Mutations in an antibody Fv against a lipocalin-family protein

The target is a lipocalin/cytosolic fatty-acid binding domain-containing protein from Autobranchia.

Target sequence: MGSALEEIKEKLVGKWKVDRGENVEDFFRELGLNFFTRKMAARGKPVSIISTEGDQITLAVQTPIWTMKDTFRLDEEFEKITEGIKLKAVATYKDGKLIIKQTPLEEGSSVKPQEVHRERVGDELLQTMYIGDVVCKRYCVRVQE

Starting Fv, numbered sequentially along each chain: VH: EVQLVESGGGLIQPGGSLRLSCAASGLIKDIGNESWVRQAPGKGLEWVSVIRQSGSTSYADSVKGRFTISRDNSKNTLYLQMNSLRAEDTAVYYCARDDKDGVSWGQGTLVTVSS VL: DIQMTQSPSSLSASVGDRVTITCQASQDGFFLLNWYQQKPGKAPKLLIYDDSNRFTGVPSRFSGSGSGTDFTFTISSLQPEDIATYYCQQYNLRPQTFGQGTRLEIK

This is the structural model for those sequences.
């Protein structure tokens, strides 16, 4: 637990901008975004800010048109909102990866379960996102403050 | 594939209220934006309001505070509540929806605000 | 807010002519630039989305180009059924805005 937070601080904390991706539009289609909405989402190269304070981890995602921010502790369930959908999530740290599993909070939702991995690969942050049969990758580079 | 039908238009005096409805065919669970766009006689298209997949809303300055966009997902229906109507609100009102494979527009409903 | 300015406001051309309509955004931003056709008494119909992509079923004589703040819509060879008013649209998740329109007529 403490060593997991130390690894997160060392490897993942920072300001990261999406450089390139694979299957990004397929991910948003599987998430259920309609035509124009997913075109907008896929064009974006968001900036992610990962930070820690004590045992809390904050993940903020910034785009030209909105900002999302989640604060959580490892191995504790938390609620988050993605595109207006309430989700139940749990973050774990294993084998150098910050892993967030999230499912719709409401029963009967059409939104599929998602899993997002974040890990350091060389000088880049690799974000791998799973939904249904789709695997989406985003490669992020560190940006200067 | 989504068909949209507006209703609720008509003749109303200044200061009056109307509620427009936009019914969508079938149950639509896809996430997308829904909008109202109006067109005054002989004029161009003017965006009025949007409700996003998140539930958040935005309005044109000309209608802010007087118009309210809402939706009832159980009825697949988009609404525009129009209060304190003015002569310059006279227009055909269209609903438009970001759809699975494009954008859908309704046929429009005419609102006439006249003494 | 991003305002869209279309030019010209009206245009007369002959069948077979190349027609060009321009649209200028008041500032650069994060948006999709779309082009619509509207015939009298009908709802607008999407022709071009995201600057240059033709929507499904749209004839190849229609095209779009441009980036940043300056966008162009072209009909390569005008047909009689192309009589309509054409609008550019700035689309984003905040306000959407339309150009004032270009009325196209056949000489």
């Amino acid at each position: 637990m403490g060593s997991a937070l130390e690894e997160i601080k060392e490897k993942l904390v920072g300001k990261w901008k999406v450089d390139r991706g694979e299957n990004v539009e397929d991910f948003f289609r599987e998430l259920g975004l309609n035509f124009f909405t997913r075109k907008m989402a896929a064009r974006g190269k968001p900036v992610s800010i990962i930070s820690t304070e004590g045992d809390q981890i904050t993940l903020a995602v910034q785009t030209p048109i909105w900002t999302m921010k989640d604060t959580f502790r490892l191995d504790e369930e938390f609620e988050k909102i993605t595109e207006g959908i309430k989700l139940k999530a749990v973050a774990t740290y294993k084998d150098g990866k910050l892993i967030i599993k999230q499912t719709p909070l409401e029963e009967g939702s059409s939104v599929k379960p998602q899993e997002v991995h974040r890990e350091r690969v060389g000088d880049e942050l690799l974000q791998t996102m799973y939904i249904g049969d789709v695997v989406c990758k985003r490669y992020c580079v560190r940006v200067q403050e | 594939e989504v068909q949209l039908v507006e209703s609720g238009g008509g003749l109303i005096q200044p200061g009056g209220s109307l509620r427009l409805s936009c019914a969508a065919s079938g149950l639509i669970k896809d996430i997308g934006n829904e909008s109202w766009v109006r067109q005054a006689p002989g004029k161009g298209l003017e965006w009025v309001s949007v409700i996003r997949q998140s539930g958040s809303t935005s309005y044109a300055d000309s209608v802010k505070g007087r118009f309210t966009i809402s939706r009832d997902n159980s009825k697949n229906t988009l609404y525009l509540q129009m209060n304190s109507l003015r002569a310059e609100d006279t227009a055909v009102y269209y609903c438009a929806r970001d759809d699975k494979d494009g954008v859908s527009w309704g046929q429009g409903t005419l609102v006439t605000v006249s003494s | 807010d991003i305002q869209m300015t279309q030019s010209p406001s009206s245009l007369s051309a002959s069948v077979g002519d190349r027609v060009t309509i321009t649209c200028q955004a008041s500032q650069d931003g994060f948006f999709l630039l779309n082009w619509y056709q509207q015939k009298p008494g009908k709802a607008p119909k999407l022709l071009i989305y995201d600057d240059s992509n033709r929507f499904t079923g749209v004839p190849s004589r229609f095209s779009g180009s441009g980036s940043g703040t300056d966008f162009t819509f072209t009909i390569s060879s005008l047909q009689p059924e192309d009589i309509a008013t054409y609008y550019c649209q700035q689309y984003n998740l905040r306000p959407q805005t339309f150009g004032q329109g270009t009325r196209l007529e056949i000489k």

All structures and binding effects described here come from computation rather than measurement.

1. VH Q53E + VL F31L + VL Y91R comes out far behind the starting design, the first reference, in the prediction. In CDR-L3, VL Y91 rests against target F36 and M40, and arginine would put a charge on this hydrophobic patch. VL F31 hydrogen-bonds to target R43 through its backbone, while VH Q53 grazes target T37. The variant has no reliable pose, and the mutations cannot be judged separately.

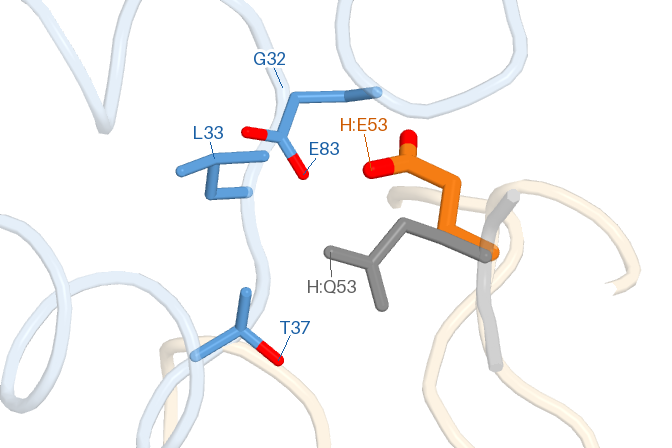
VH Q53E overlaid on the reference pose near target L33, T37 and E83, with the old side chain gray, the new one orange and target residues blue. Here and below, any dashes link polar atoms that lie close in one sampled model; a bond that most other predictions lack is treated as absent in the text.

2. With VH I31T + VH G102A + VL Y91K, predicted affinity falls sharply. VH I31 and G102 only brush target N34 and F35, respectively, and the new contacts cannot be placed. As in step 1, a positive side chain replaces the VL Y91 ring, suggesting that target F36 and M40 tolerate charge poorly there, although neither substitution is isolated.

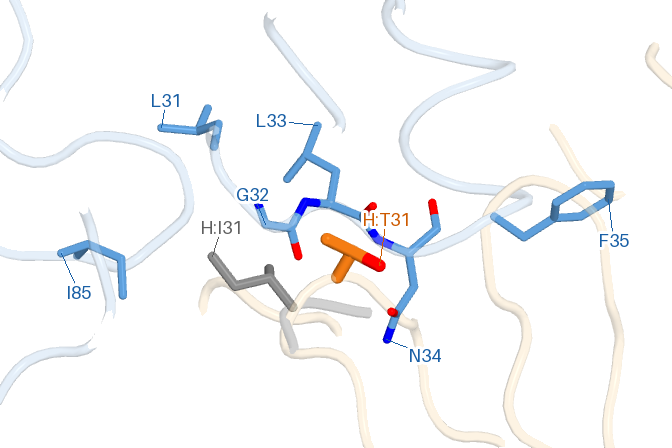
VH I31T overlaid on the reference pose, with target L33, N34 and F35.

3. VL F31L + VL D50E + VL F55Y lands far behind the reference in the prediction. In CDR-L2, VL D50 forms a salt bridge with target R43 and VL F55 lies against target F35. Glutamate keeps the charge but reaches farther, which could disturb the bridge, as could changing VL F31, another partner of R43. Without a dependable pose, both explanations are tentative.

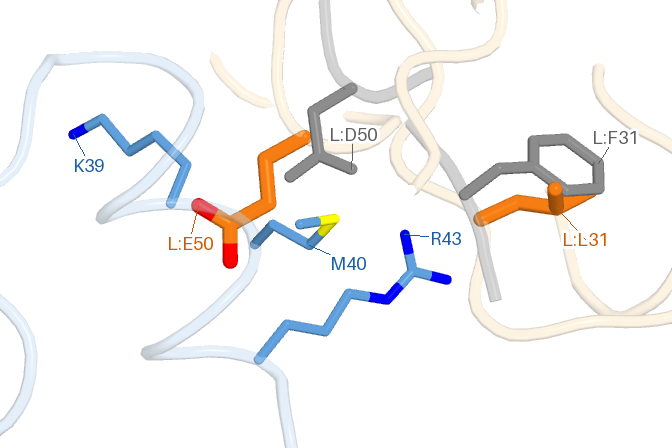
VL D50E and F31L, with target K39, M40 and R43.

4. Predicted affinity falls with VH S54Y + VH D101G + VL N34D. The tyrosine in CDR-H2 reaches target I85, and new bonds join VH N33 to target N34 and VL D51 to target R43. However, glycine removes the CDR-H3 salt bridge between VH D101 and target R29, and VL D34 sets a charge against target F36, where a neutral amide stood. Either cost might outweigh the gains.

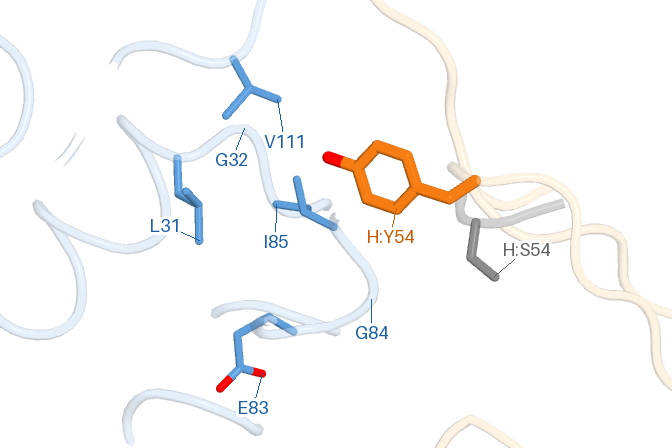
VH S54Y near target E83, G84 and I85, with the old binder overlaid on the new pose.

5. VH K100R leaves predicted affinity about the same. This CDR-H3 residue keeps its positive charge and its backbone hydrogen bond to target R38, a bond that needs no particular side chain. Its backbone also bonds to target N34, and VL D51 pairs with target R43, but neither brings a clear benefit. The reference is unchanged.

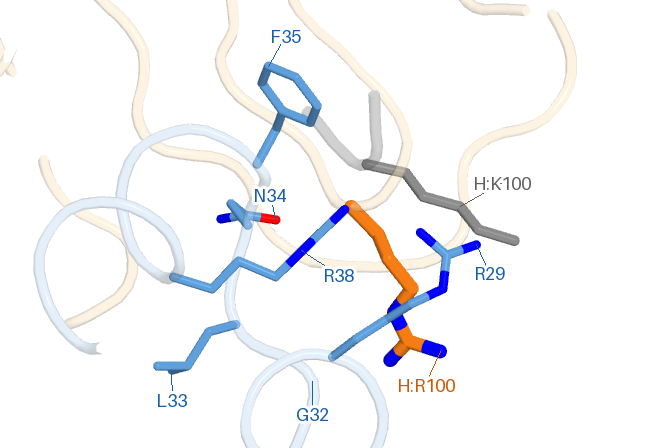
VH K100R, with target R29, N34 and R38.

6. VH Q53E + VH G102D + VL F30I produces a large fall in predicted affinity. The VL F30 ring in CDR-L1 spans target M40, R43, G44, P64 and I65, a surface that the smaller, branched isoleucine may cover poorly. The VH mutations add negative charges beside target T37 and F35. No trustworthy pose emerges to distinguish these possible causes.

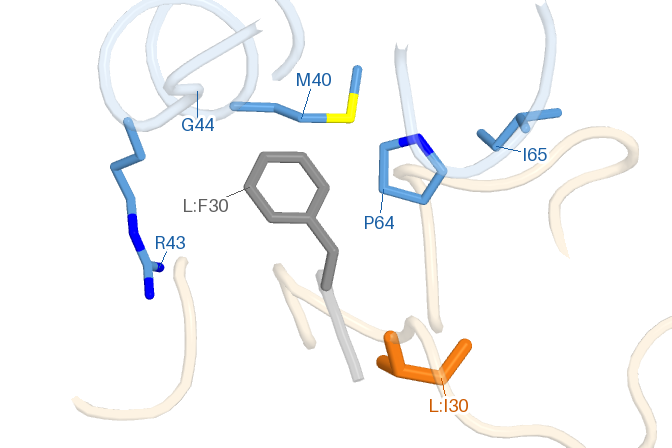
VL F30I, with target M40, R43, G44, P64 and I65.

7. For VH G32H + VH N33T + VL L93N, the prediction is roughly level with the reference, which is retained. Both new CDR-H1 residues skim target N34, and VL N93 meets target I65 as leucine did, suggesting that this contact can accept a polar group. The VH D98 backbone bond to target N34 and the VH D101 bridge to target R29 disappear, so loss of that bridge may not by itself explain step 4.

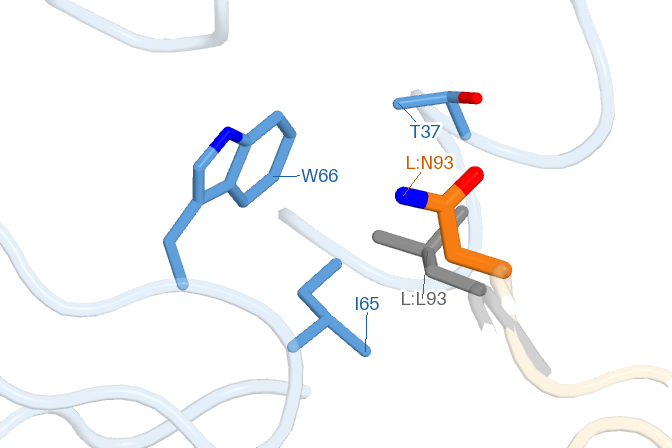
VL L93N, with target T37, I65 and W66.

8. VL F55Y makes little difference to predicted affinity, and the reference stays. Tyrosine lies against target F35 just as phenylalanine does, so the added hydroxyl seems to be tolerated. The decline in step 3 therefore more likely involves VL F31L, VL D50E or the combination.

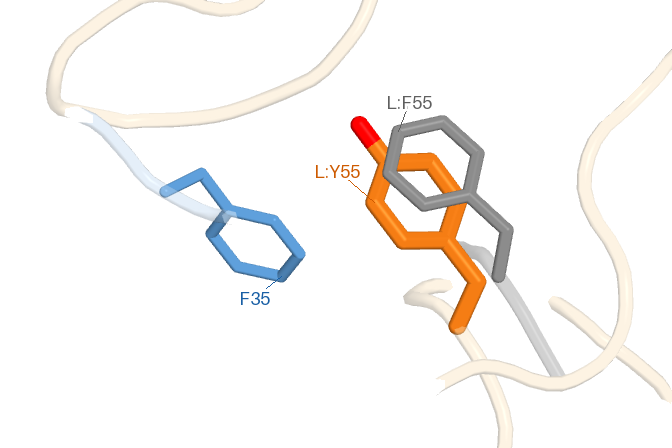
VL F55Y beside target F35.

9. VH D30G + VL L32E + VL N92S comes out behind in the prediction. In CDR-L1, VL L32 fits against target F36, K39 and M40. Glutamate keeps F36 and M40 but loses K39, despite their opposite charges, and a carboxylate in these greasy surroundings is a plausible cost. VH G30 gives up a faint contact with target N34, while VL S92 remains marginal to target M40. New contacts from VL D51 to target R43 and VL L93 to target M40 do not compensate.

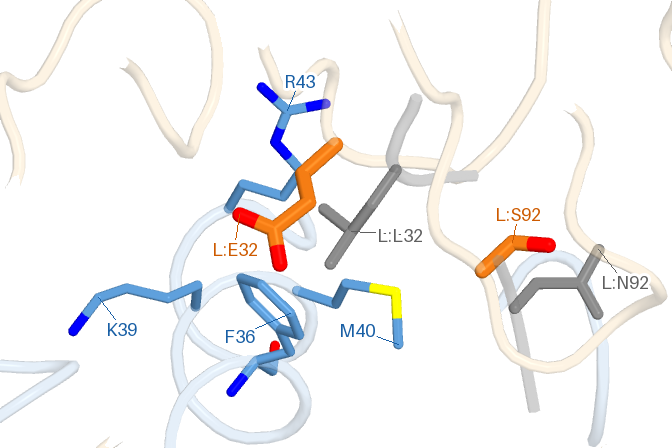
VL L32E and N92S, with target F36, K39, M40 and R43.

10. Predicted affinity drops steeply with VL N92I alone. The original asparagine hardly reaches target M40, so its contacts do not explain the result, and the variant cannot be placed with confidence. A branched, hydrophobic residue might distort CDR-L3 next to VL Y91.

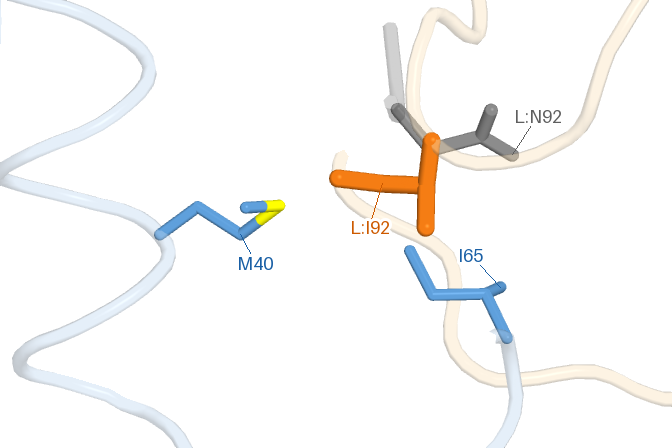
VL N92I, with target M40 and I65.

11. VH G32A + VH K100R + VL F55Y comes out ahead in the prediction and becomes the reference. VH A32 loses glycine's light contact with target N34, but VH N33 now rests on that residue and VH D98 gains a hydrogen bond to it. VH Q53 bonds to the backbone of target G32. VH R100 keeps its backbone bond to target R38 and lies along target R29, while VL Y55 stays on target F35. Since K100R and F55Y were each neutral alone, alanine may help by restraining CDR-H1, but it is not tested singly and the gain may require the combination.

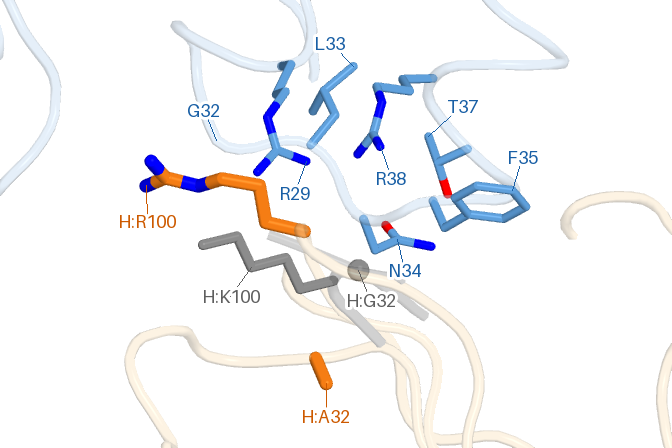
VH K100R and G32A, with target R29, G32, N34 and R38.

12. With VL P95S, predicted affinity rises, and the mutation is carried into the reference. Neither proline nor serine makes a lasting contact with the target, so the contacts offer no explanation. Removing the proline ring may let CDR-L3 settle more favorably.

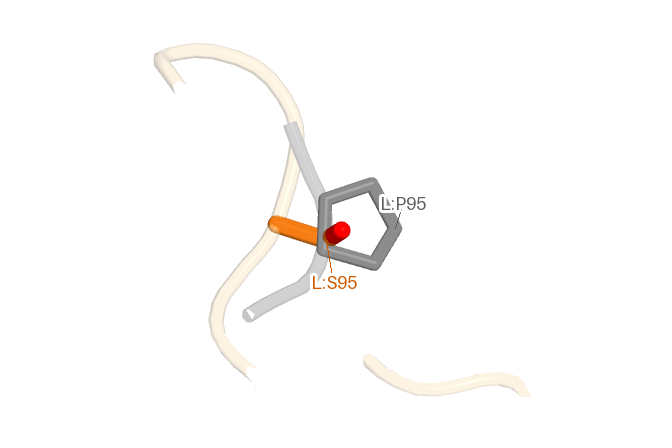
VL P95S, with no target residue near enough to be drawn.

13. VL L32Y + VL Y49M + VL N92I finishes far behind the new reference in the prediction. Tyrosine may crowd the space that VL L32 fills among target F36, K39 and M40, and methionine removes the framework ring that lies against target F35 and K39. There is no reliable pose, however, and N92I caused a large fall by itself in step 10, so little can be concluded about the other two.

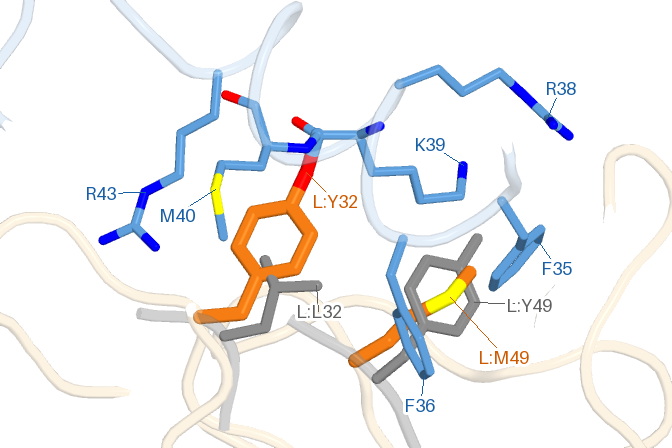
VL L32Y and Y49M, with target F35, F36, K39 and M40.

14. VH D98E + VL F30L + VL Y91L lowers predicted affinity, and the reference stands. Like aspartate, VH E98 bonds to the backbone of target F35 and F36, and it also reaches that of T37, but it now bonds to target N34 through its own backbone. VH Q53 loses its contacts with target L33 and the N34 backbone, while other VH bonds form to target N34 and T37. VL L30 no longer covers target G44 and I65, and VL L91 loses target M40. The reduced coverage is a plausible cause, though no mutation is isolated.

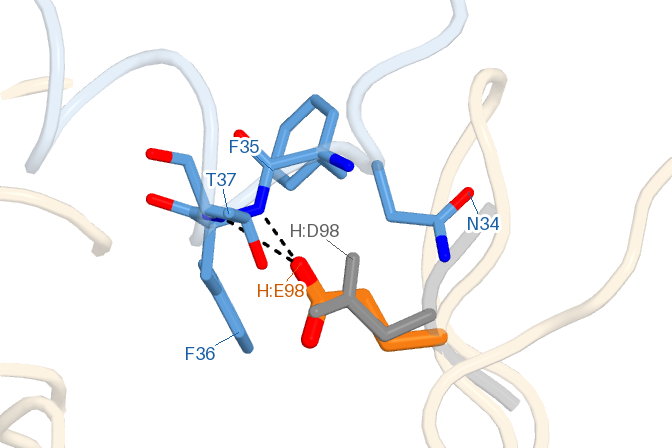
VH D98E, with target N34, F35, F36 and T37.

The best design is the reference from step 12, carrying VH G32A + VH K100R + VL F55Y + VL P95S. It comes out ahead of the start in the prediction, with moderate confidence in the modelled interface.

Final sequence: VH: EVQLVESGGGLIQPGGSLRLSCAASGLIKDIANESWVRQAPGKGLEWVSVIRQSGSTSYADSVKGRFTISRDNSKNTLYLQMNSLRAEDTAVYYCARDDRDGVSWGQGTLVTVSS VL: DIQMTQSPSSLSASVGDRVTITCQASQDGFFLLNWYQQKPGKAPKLLIYDDSNRYTGVPSRFSGSGSGTDFTFTISSLQPEDIATYYCQQYNLRSQTFGQGTRLEIK

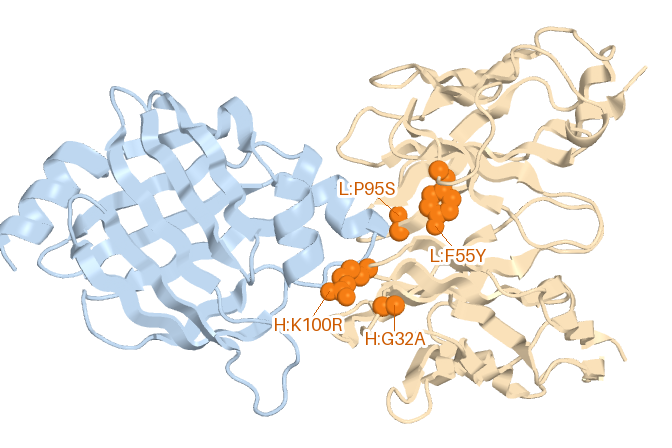
The final complex, with the target pale blue, the binder pale orange and the side chains that differ from the start as orange spheres.

The predictions favor a binder that surrounds target F35, F36 and M40 with largely hydrophobic side chains: aromatic rings at VL 49 and 91, either phenylalanine or tyrosine at VL 55, and leucine at VL 32, supported by VL L46 and VH V103. VL F30 extends this cover to target P64 and I65. The favored polar partners are VH D98 for target N34 and the backbone at the start of the F35 helix, VL D50 for target R43 and, less certainly, VH D101 for target R29. The best design also has alanine at VH 32, arginine at VH 100 and serine at VL 95, of which only the serine gives a predicted gain in isolation.

The clearest substitution to avoid is isoleucine at VL 92. On the weaker evidence of combined mutations, the predictions also disfavor charges at VL 32, 34 and 91, smaller aliphatic residues in place of the rings at VL 30, 31 and 91, and glutamate at VH 53, VH 98 or VL 50.